# A nanobody against a bacterial ester cyclase

The starting design was a 119-residue nanobody that lay across the helices of a bacterial ester cyclase.

Target sequence: MERFTSEFLPTGDPALARKFISPDVVMHFGGGTQQGRDMYLGIVAANMKAFPDLKWTVEDMRAEGDTVAIRYTMTGTHEGPFAGVEATGRAIRAESMAFYRLAHGKIVEERAQLDMLSILQQMGAIPAP

Starting nanobody: QVQLVESGGGLVQAGGTLKLSCAASGSISDILILAWYRQAPGKQRELVASILFNGYTDYADSVKGRFTISKDNAENTLYLRMNSLKPEDTAVYYCKAYLLRGSYVYDYWGQGTQVTVSS

Predicted structure:
């Protein structure tokens, strides 16, 4: 998992995706389930287009059995469409948590939560409490 | 509402060259990935090449050094230049696009164009 976070996440490189991610990966990303490594790359590409300086910092990592849990800090500057909101130019910082299930050395399932409310508030799309 | 139309296929001798085109039309806004896939008779559809919005490219090992993917953002057109064609490159070639629409990524397929390489 450390090479996935250090090599793939910063670049979104399709060649690295083939190395770390199963062709049939299942993704549970806030509000829906999607399948397929190419769809995974599409989602990563969308995030990188929205935040060209996107960075995922690993804050904590735990493993048990075939499961790895990671807590991230996400940072970036909002320079493209995200969550239906056009670029605002604002910097964002949010927490994310993800569970990865591994088989045969590859990610076969990911379940993740991103603090979308905080991101939308930081972008000015909804009022802060 | 999104249409992908492939063209440029045909019959070619081994060692020959073809250039495939894929024209995208309709409600096109944020293109994330454009790709070429192929499917030979009795085989599963396989990725041939892809190009991300930021210019990153990826190629199947079987076509590296022979095929080149490119795009024209102004014309919303994807290309595949195929050099040094082999009989095993015979397949229907499909264009695929991943687009961002609101909060979701959607994928769209073209109808395909036949490429036949004779020995």
């Amino acid at each position: 998992m450390e090479r996935f976070t250090s090599e793939f996440l910063p670049t979104g490189d399709p060649a690295l995706a083939r190395k770390f991610i199963s062709p049939d990966v299942v993704m549970h990303f806030g509000g829906g389930t999607q399948q397929g490594r190419d769809m995974y790359l599409g989602i990563v590409a969308a995030n990188m287009k929205a935040f060209p300086d996107l960075k995922w910092t690993v804050e904590d990592m735990r493993a048990e059995g075939d499961t790895v849990a990671i807590r991230y800090t996400m940072t970036g500057t909002h320079e493209g469409p995200f969550a239906g909101v056009e670029a605002t130019g604002r910097a964002i910082r949010a927490e994310s948590m993800a569970f990865y299930r591994l088989a045969h050395g590859k990610i076969v399932e990911e379940r993740a939560q991103l603090d979308m409310l905080s991101i939308l508030q930081q972008m000015g799309a909804i009022p802060a409490p | 509402q999104v249409q992908l139309v492939e063209s440029g296929g045909g019959l070619v001798q081994a060692g020959g060259t073809l250039k495939l085109s894929c024209a995208a039309s309709g409600s096109i806004s944020d293109i994330l990935i454009l790709a070429w896939y192929r499917q030979a008779p009795g085989k599963q559809r396989e990725l041939v090449a892809s190009i991300l919005f930021n210019g990153y490219t990826d190629y199947a090992d079987s076509v590296k050094g022979r095929f080149t993917i490119s795009k024209d953002n102004a014309e919303n057109t994807l290309y595949l230049r195929m050099n040094s064609l082999k009989p095993e490159d015979t397949a229907v070639y499909y264009c695929k696009a991943y687009l961002l629409r609101g909060s979701y990524v959607y994928d769209y397929w073209g109808q395909g164009t036949q490429v036949t390489v004779s020995s």

Residues are numbered sequentially along each chain, without an antibody scheme. All structures and effects on binding described here were computed, not measured.

The binder's L32, I33, F53, Y98, L100 and V105 covered the target helix running from D38 to K49. Binder Y37 hydrogen-bonded to target D38, and binder D30 formed a salt bridge with target K49. In CDR2, L52, Y56 and D58 surrounded target P14, with D58 also pairing with target R18.

## The CDR loops along the target helices

Trial 1. Following I33L and Y56L, the complex showed greatly improved predicted binding. Binder L33 kept target L41 and added D38, while the smaller L56 gave up target T11 but held D13 and P14. Elsewhere, binder L32 reached target G42, D58 reached A15, and S103 hydrogen-bonded to the backbone of G84. Binder K64 also moved away from the like-charged target R18. The loops seemed to seat better, though neither swap could be credited alone. Both entered the working design.

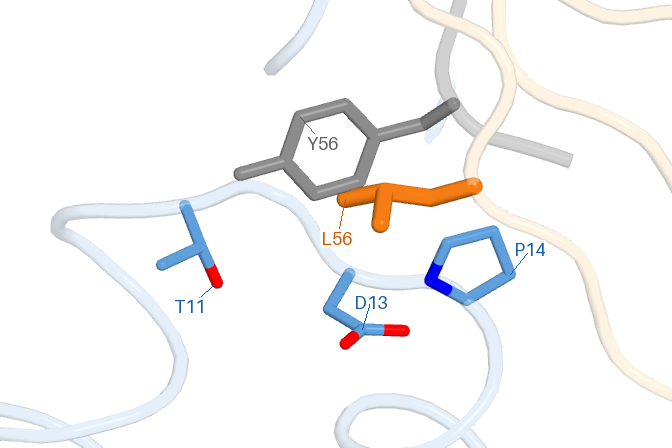
Y56L beside target T11, D13 and P14, with the old side chain gray, the new one orange and target residues blue. Only one of the repeated predictions is pictured each time, with dashes for its possible hydrogen bonds; the text goes by what most predictions agree on, which may be fewer bonds.

Trial 2. The Y59E and L100W variant was predicted to bind far less strongly than the working design. Binder position 59 still only grazed target R18, so the new acid gained no salt bridge. W100 made fuller contact with target A46 than leucine had. These contacts did not explain the loss.

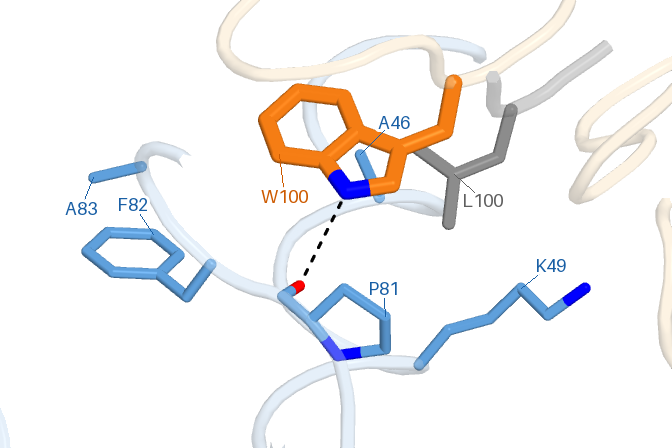
L100W with target A46, K49 and P81 to A83.

Trial 3. The computed effect of L32F and D58E was a large reduction in binding. The variant could not be placed reliably on the target. Binder L32 had fitted against target G42, A45, A46 and K49, where a ring may have been too bulky. Glutamate kept the charge of D58, but its extra length may have spoiled the pairing with target R18.

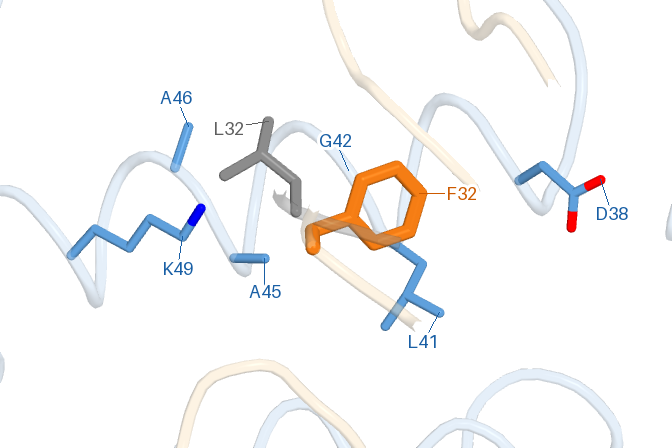
L32F with the target helix from D38 to K49.

Trial 4. In the D58V and L100D variant, predicted recognition of the target was far poorer, and no dependable binding position emerged. Valine could not replace binder D58's salt bridge to target R18, and D100 introduced a charge where leucine had skimmed the nonpolar target A46.

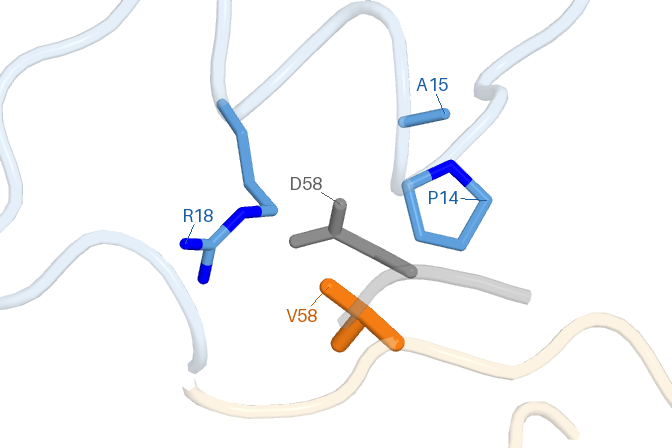
D58V with target P14, A15 and R18.

Trial 5. With L56I and Y98M, the binder was expected to associate much less readily than the working design. Binder I56 kept target P14 but lost D13, and M98 traded target M39 for G42. Binder L33 lost both its partners and K64 again approached target R18. A new salt bridge from binder K96 to target D38 apparently did not make up for the disturbed packing.

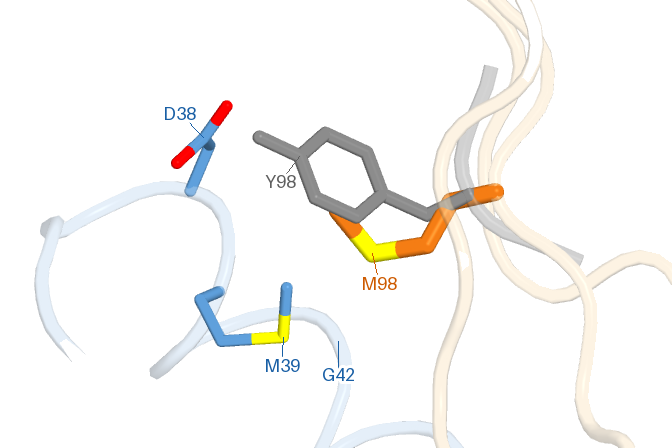
Y98M with target D38, M39 and G42.

## CDR1 and CDR3 around target K49 and G84

Trial 6. Carrying I31F and L100P, the binder was predicted to attach less firmly. Binder F31, like isoleucine, only brushed target K49, and P100 had no consistent partner. The backbone of binder S29 gained a hydrogen bond to K49, but S103 left target A83 and G84, and D58 lay less closely against R18. Proline may have bent CDR3 away.

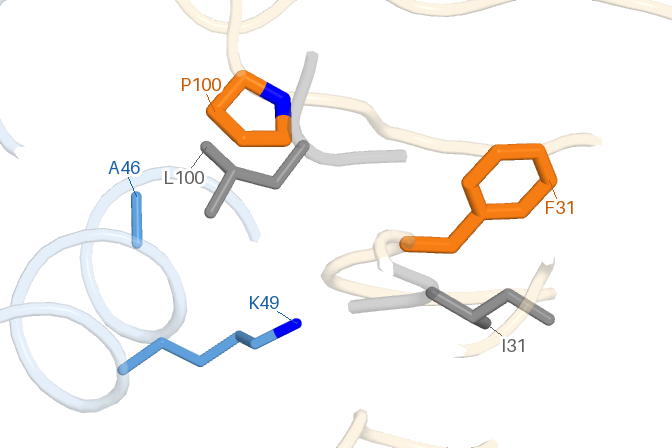
I31F and L100P with target A46 and K49.

Trial 7. Following L32I and L33Q, modelled binding was severely impaired, and the binder's placement became uncertain. The two leucines had covered the target helix from D38 to K49. Isoleucine branches closer to the backbone and may have fitted that surface poorly, while glutamine brought a polar group to the position facing target L41.

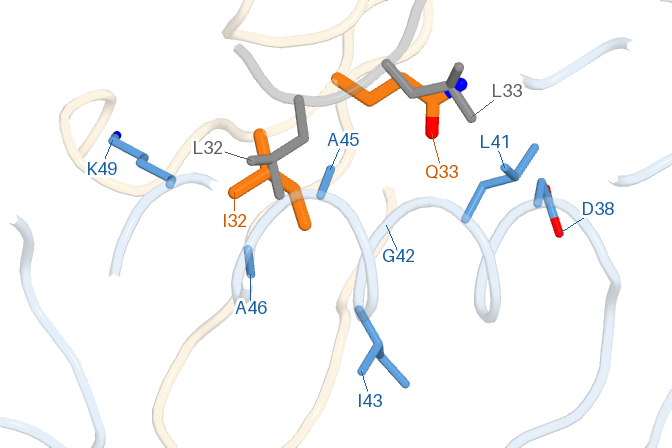
L32I and L33Q with target D38, L41, G42, A45, A46 and K49.

Trial 8. The L56Y and Y98R variant was predicted to bind far more weakly, with no trustworthy arrangement of the complex. Restoring tyrosine at binder position 56 undid part of trial 1. Arginine might have paired with target D38, but it removed the ring that had rested on D38 and M39. Either swap could have contributed.

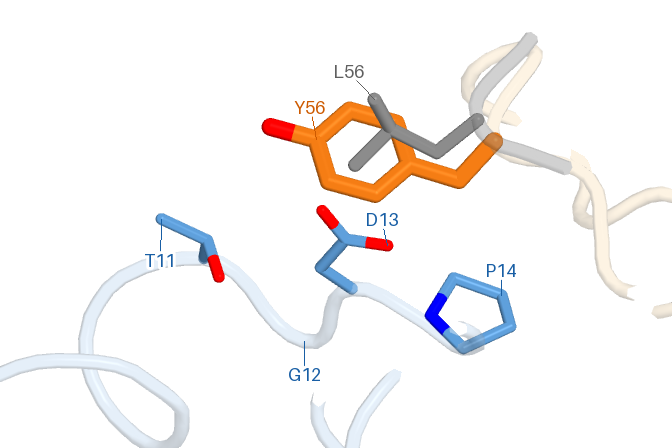
L56Y with target T11 to P14.

Trial 9. The predicted effect of Y59W and S103Y was a reduction in binding. Binder Y103 stayed against target A83 but lacked serine's hydrogen bond to the G84 backbone. Target R18 gained a hydrogen bond from the backbone of binder W59 and a salt bridge from D61. However, binder L33 lost target L41 and D58 lost A15, so the polar gains may have come at the expense of fit.

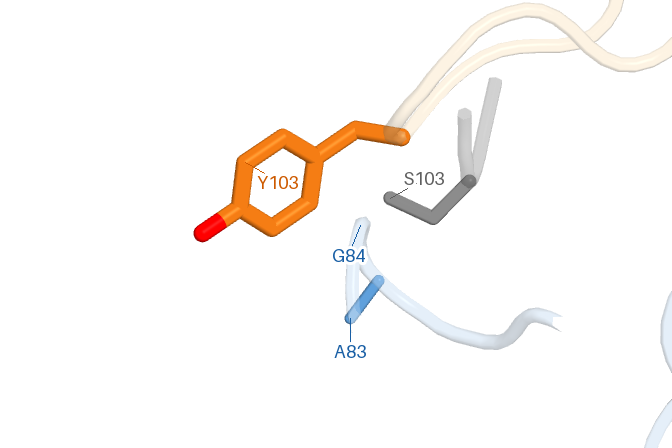
S103Y with target A83 and G84, the old binder overlaid on the new pose.

## The helix end at target A45 to K49

Trial 10. In the L32W and F53V variant, computed recognition was much poorer, and the model found no convincing way to seat the binder. Tryptophan probably crowded the helix at target G42, A45 and A46. Valine offered much less surface than binder F53 had spread over target A45, M48 and K49.

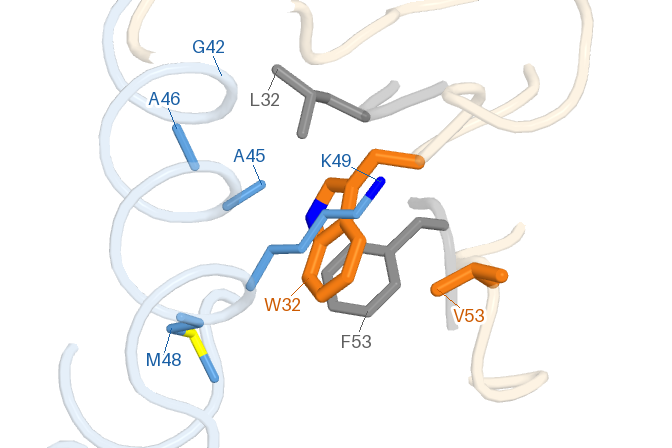
L32W and F53V with target G42, A45, A46, M48 and K49.

Trial 11. With F53G and G102D, the binder was expected to associate far less readily. Glycine left none of the ring's contacts with target A45, M48 and K49, and D102 lost even the faint touch that binder G102 had on target P81. Binder D58 also slipped from target A15, and V105 from G42. The missing ring was the likelier cause, though it was not tested alone.

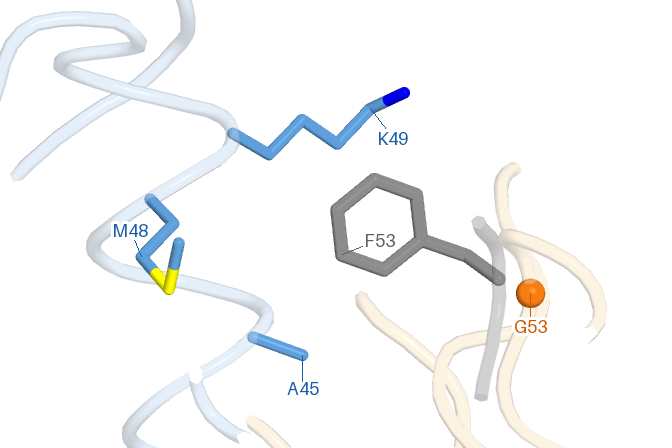
F53G with target A45, M48 and K49.

Trial 12. Carrying I31E and S103F, the binder was predicted to attach about as firmly as the working design. Binder E31 hydrogen-bonded to target K49 through its backbone, without forming a salt bridge. F103 kept target A83 but lost the bond to G84, and binder L56 left target P14. Gains and losses may have cancelled, and the working design stayed unchanged.

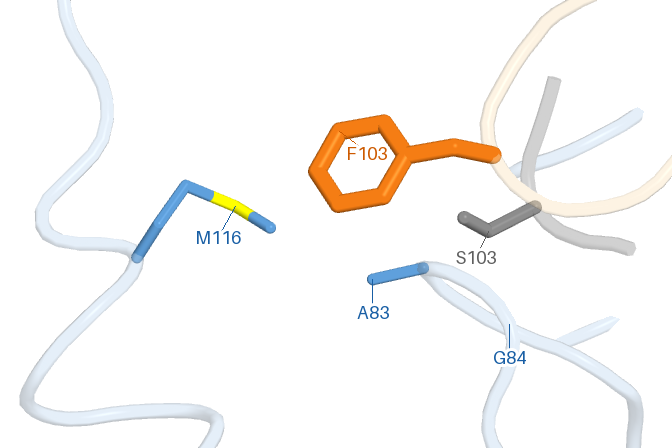
S103F with target A83, G84 and M116, the old binder overlaid on the new pose.

Trial 13. Following I31V and A35V, the complex showed improved predicted binding. Binder V31 made the backbone hydrogen bond to target K49 that E31 had made, while position 35 remained only marginally in contact with target D38. The backbone of binder Y59 gained a hydrogen bond to target R18, and L56 lost P14. Since the new bonds used the backbone, the swaps probably helped by adjusting loop position. Both were carried into the working design.

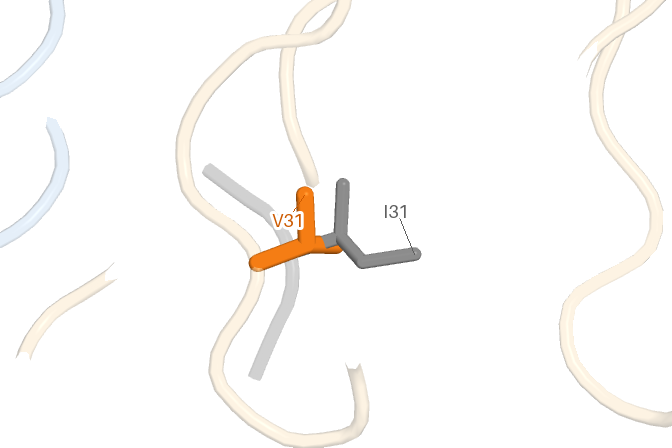
I31V, with no target residue near enough to be drawn.

## CDR2 and its neighbours on the target surface

Trial 14. The S29W and D58S variant was predicted to bind less strongly than the updated working design. Binder S29 had been at the fringe of target K49, and tryptophan found no lasting contact. S58 kept target P14 and A15 but lost R18 and its salt bridge. Pairing of binder D30 with target K49 evidently did not compensate.

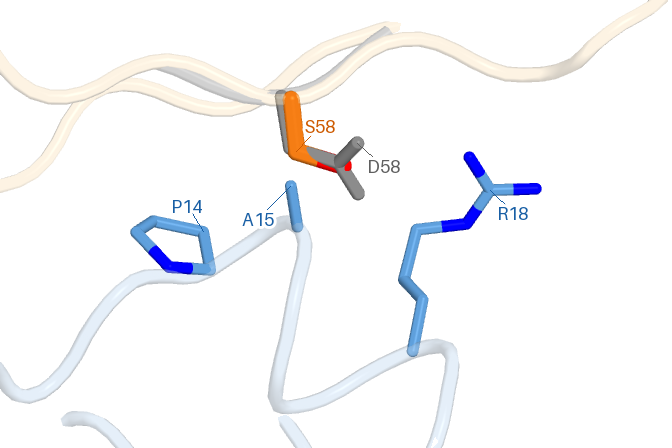
D58S with target P14, A15 and R18.

Trial 15. The computed effect of F53D and V105Q was a large reduction in binding, with no credible placement of the binder. Both swaps made a greasy contact polar. Binder F53 had covered target A45, M48 and K49, and V105 had nestled against target M39, G42 and I43.

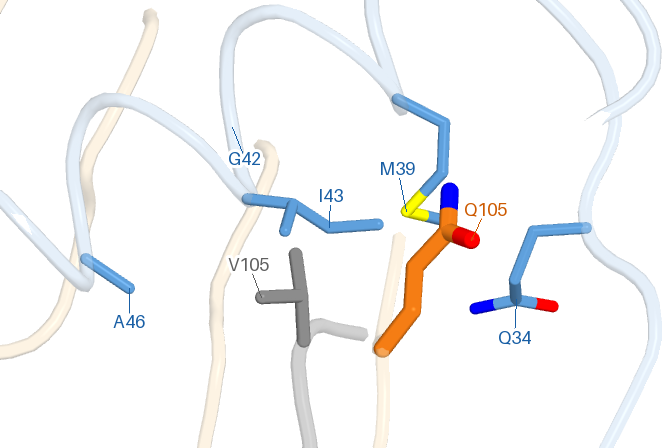
V105Q with target Q34, M39, G42, I43 and A46, the variant overlaid on the earlier design's pose.

Trial 16. In the L52G and D58I variant, predicted recognition was far poorer, and the binding position was unresolved. Glycine removed the side chain that binder L52 had set against target P14, and isoleucine could not pair with target R18. Together they probably weakened both sides of the CDR2 patch.

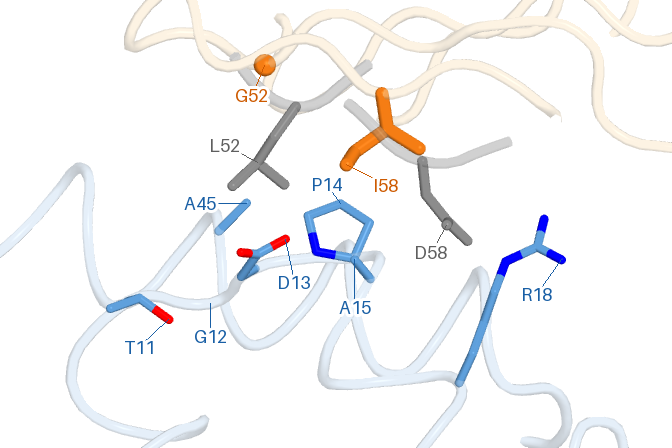
D58I and L52G with target T11 to A15, R18 and A45.

## What the target wants from a binder

The best design came from trial 13 and carried I31V, I33L, A35V and Y56L. Its predicted binding was far better than the starting design's, although confidence in the modelled interface was only moderate.

Final nanobody: QVQLVESGGGLVQAGGTLKLSCAASGSISDVLLLVWYRQAPGKQRELVASILFNGLTDYADSVKGRFTISKDNAENTLYLRMNSLKPEDTAVYYCKAYLLRGSYVYDYWGQGTQVTVSS

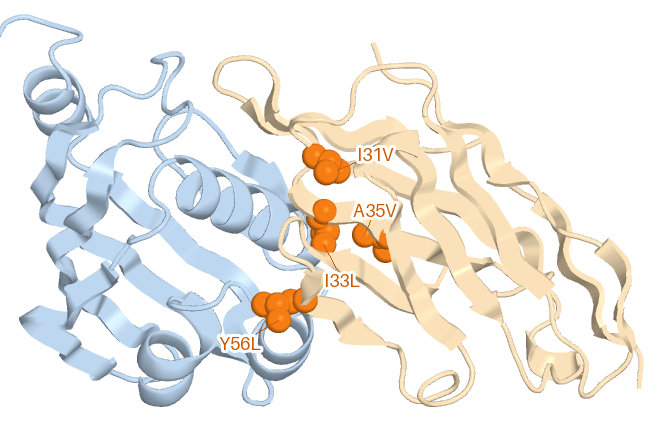
The final complex, with the target pale blue, the binder pale orange and side chains that differ from the start as orange spheres.

The predictions favored close nonpolar coverage of the target helix from D38 to K49. The binder supplied it with leucines at 32 and 33, aromatic rings at 53 and 98, and valine at 105, with Y37 hydrogen-bonding to target D38. At target D13 to R18, they favored binder leucines at 52 and 56 and aspartate at 58. Every variant that replaced D58 fared worse, including the one that kept its charge.

The edges seemed more tolerant. Binder positions 31 and 59 bonded through the backbone, and S103's bond to target G84 was lost in one variant with no net predicted cost.

The predictions argued against bulky rings at binder position 32, small residues at 52 or 53, and polar groups at 33, 53 or 105. Because every trial paired two swaps, these preferences remain inferences about the individual positions.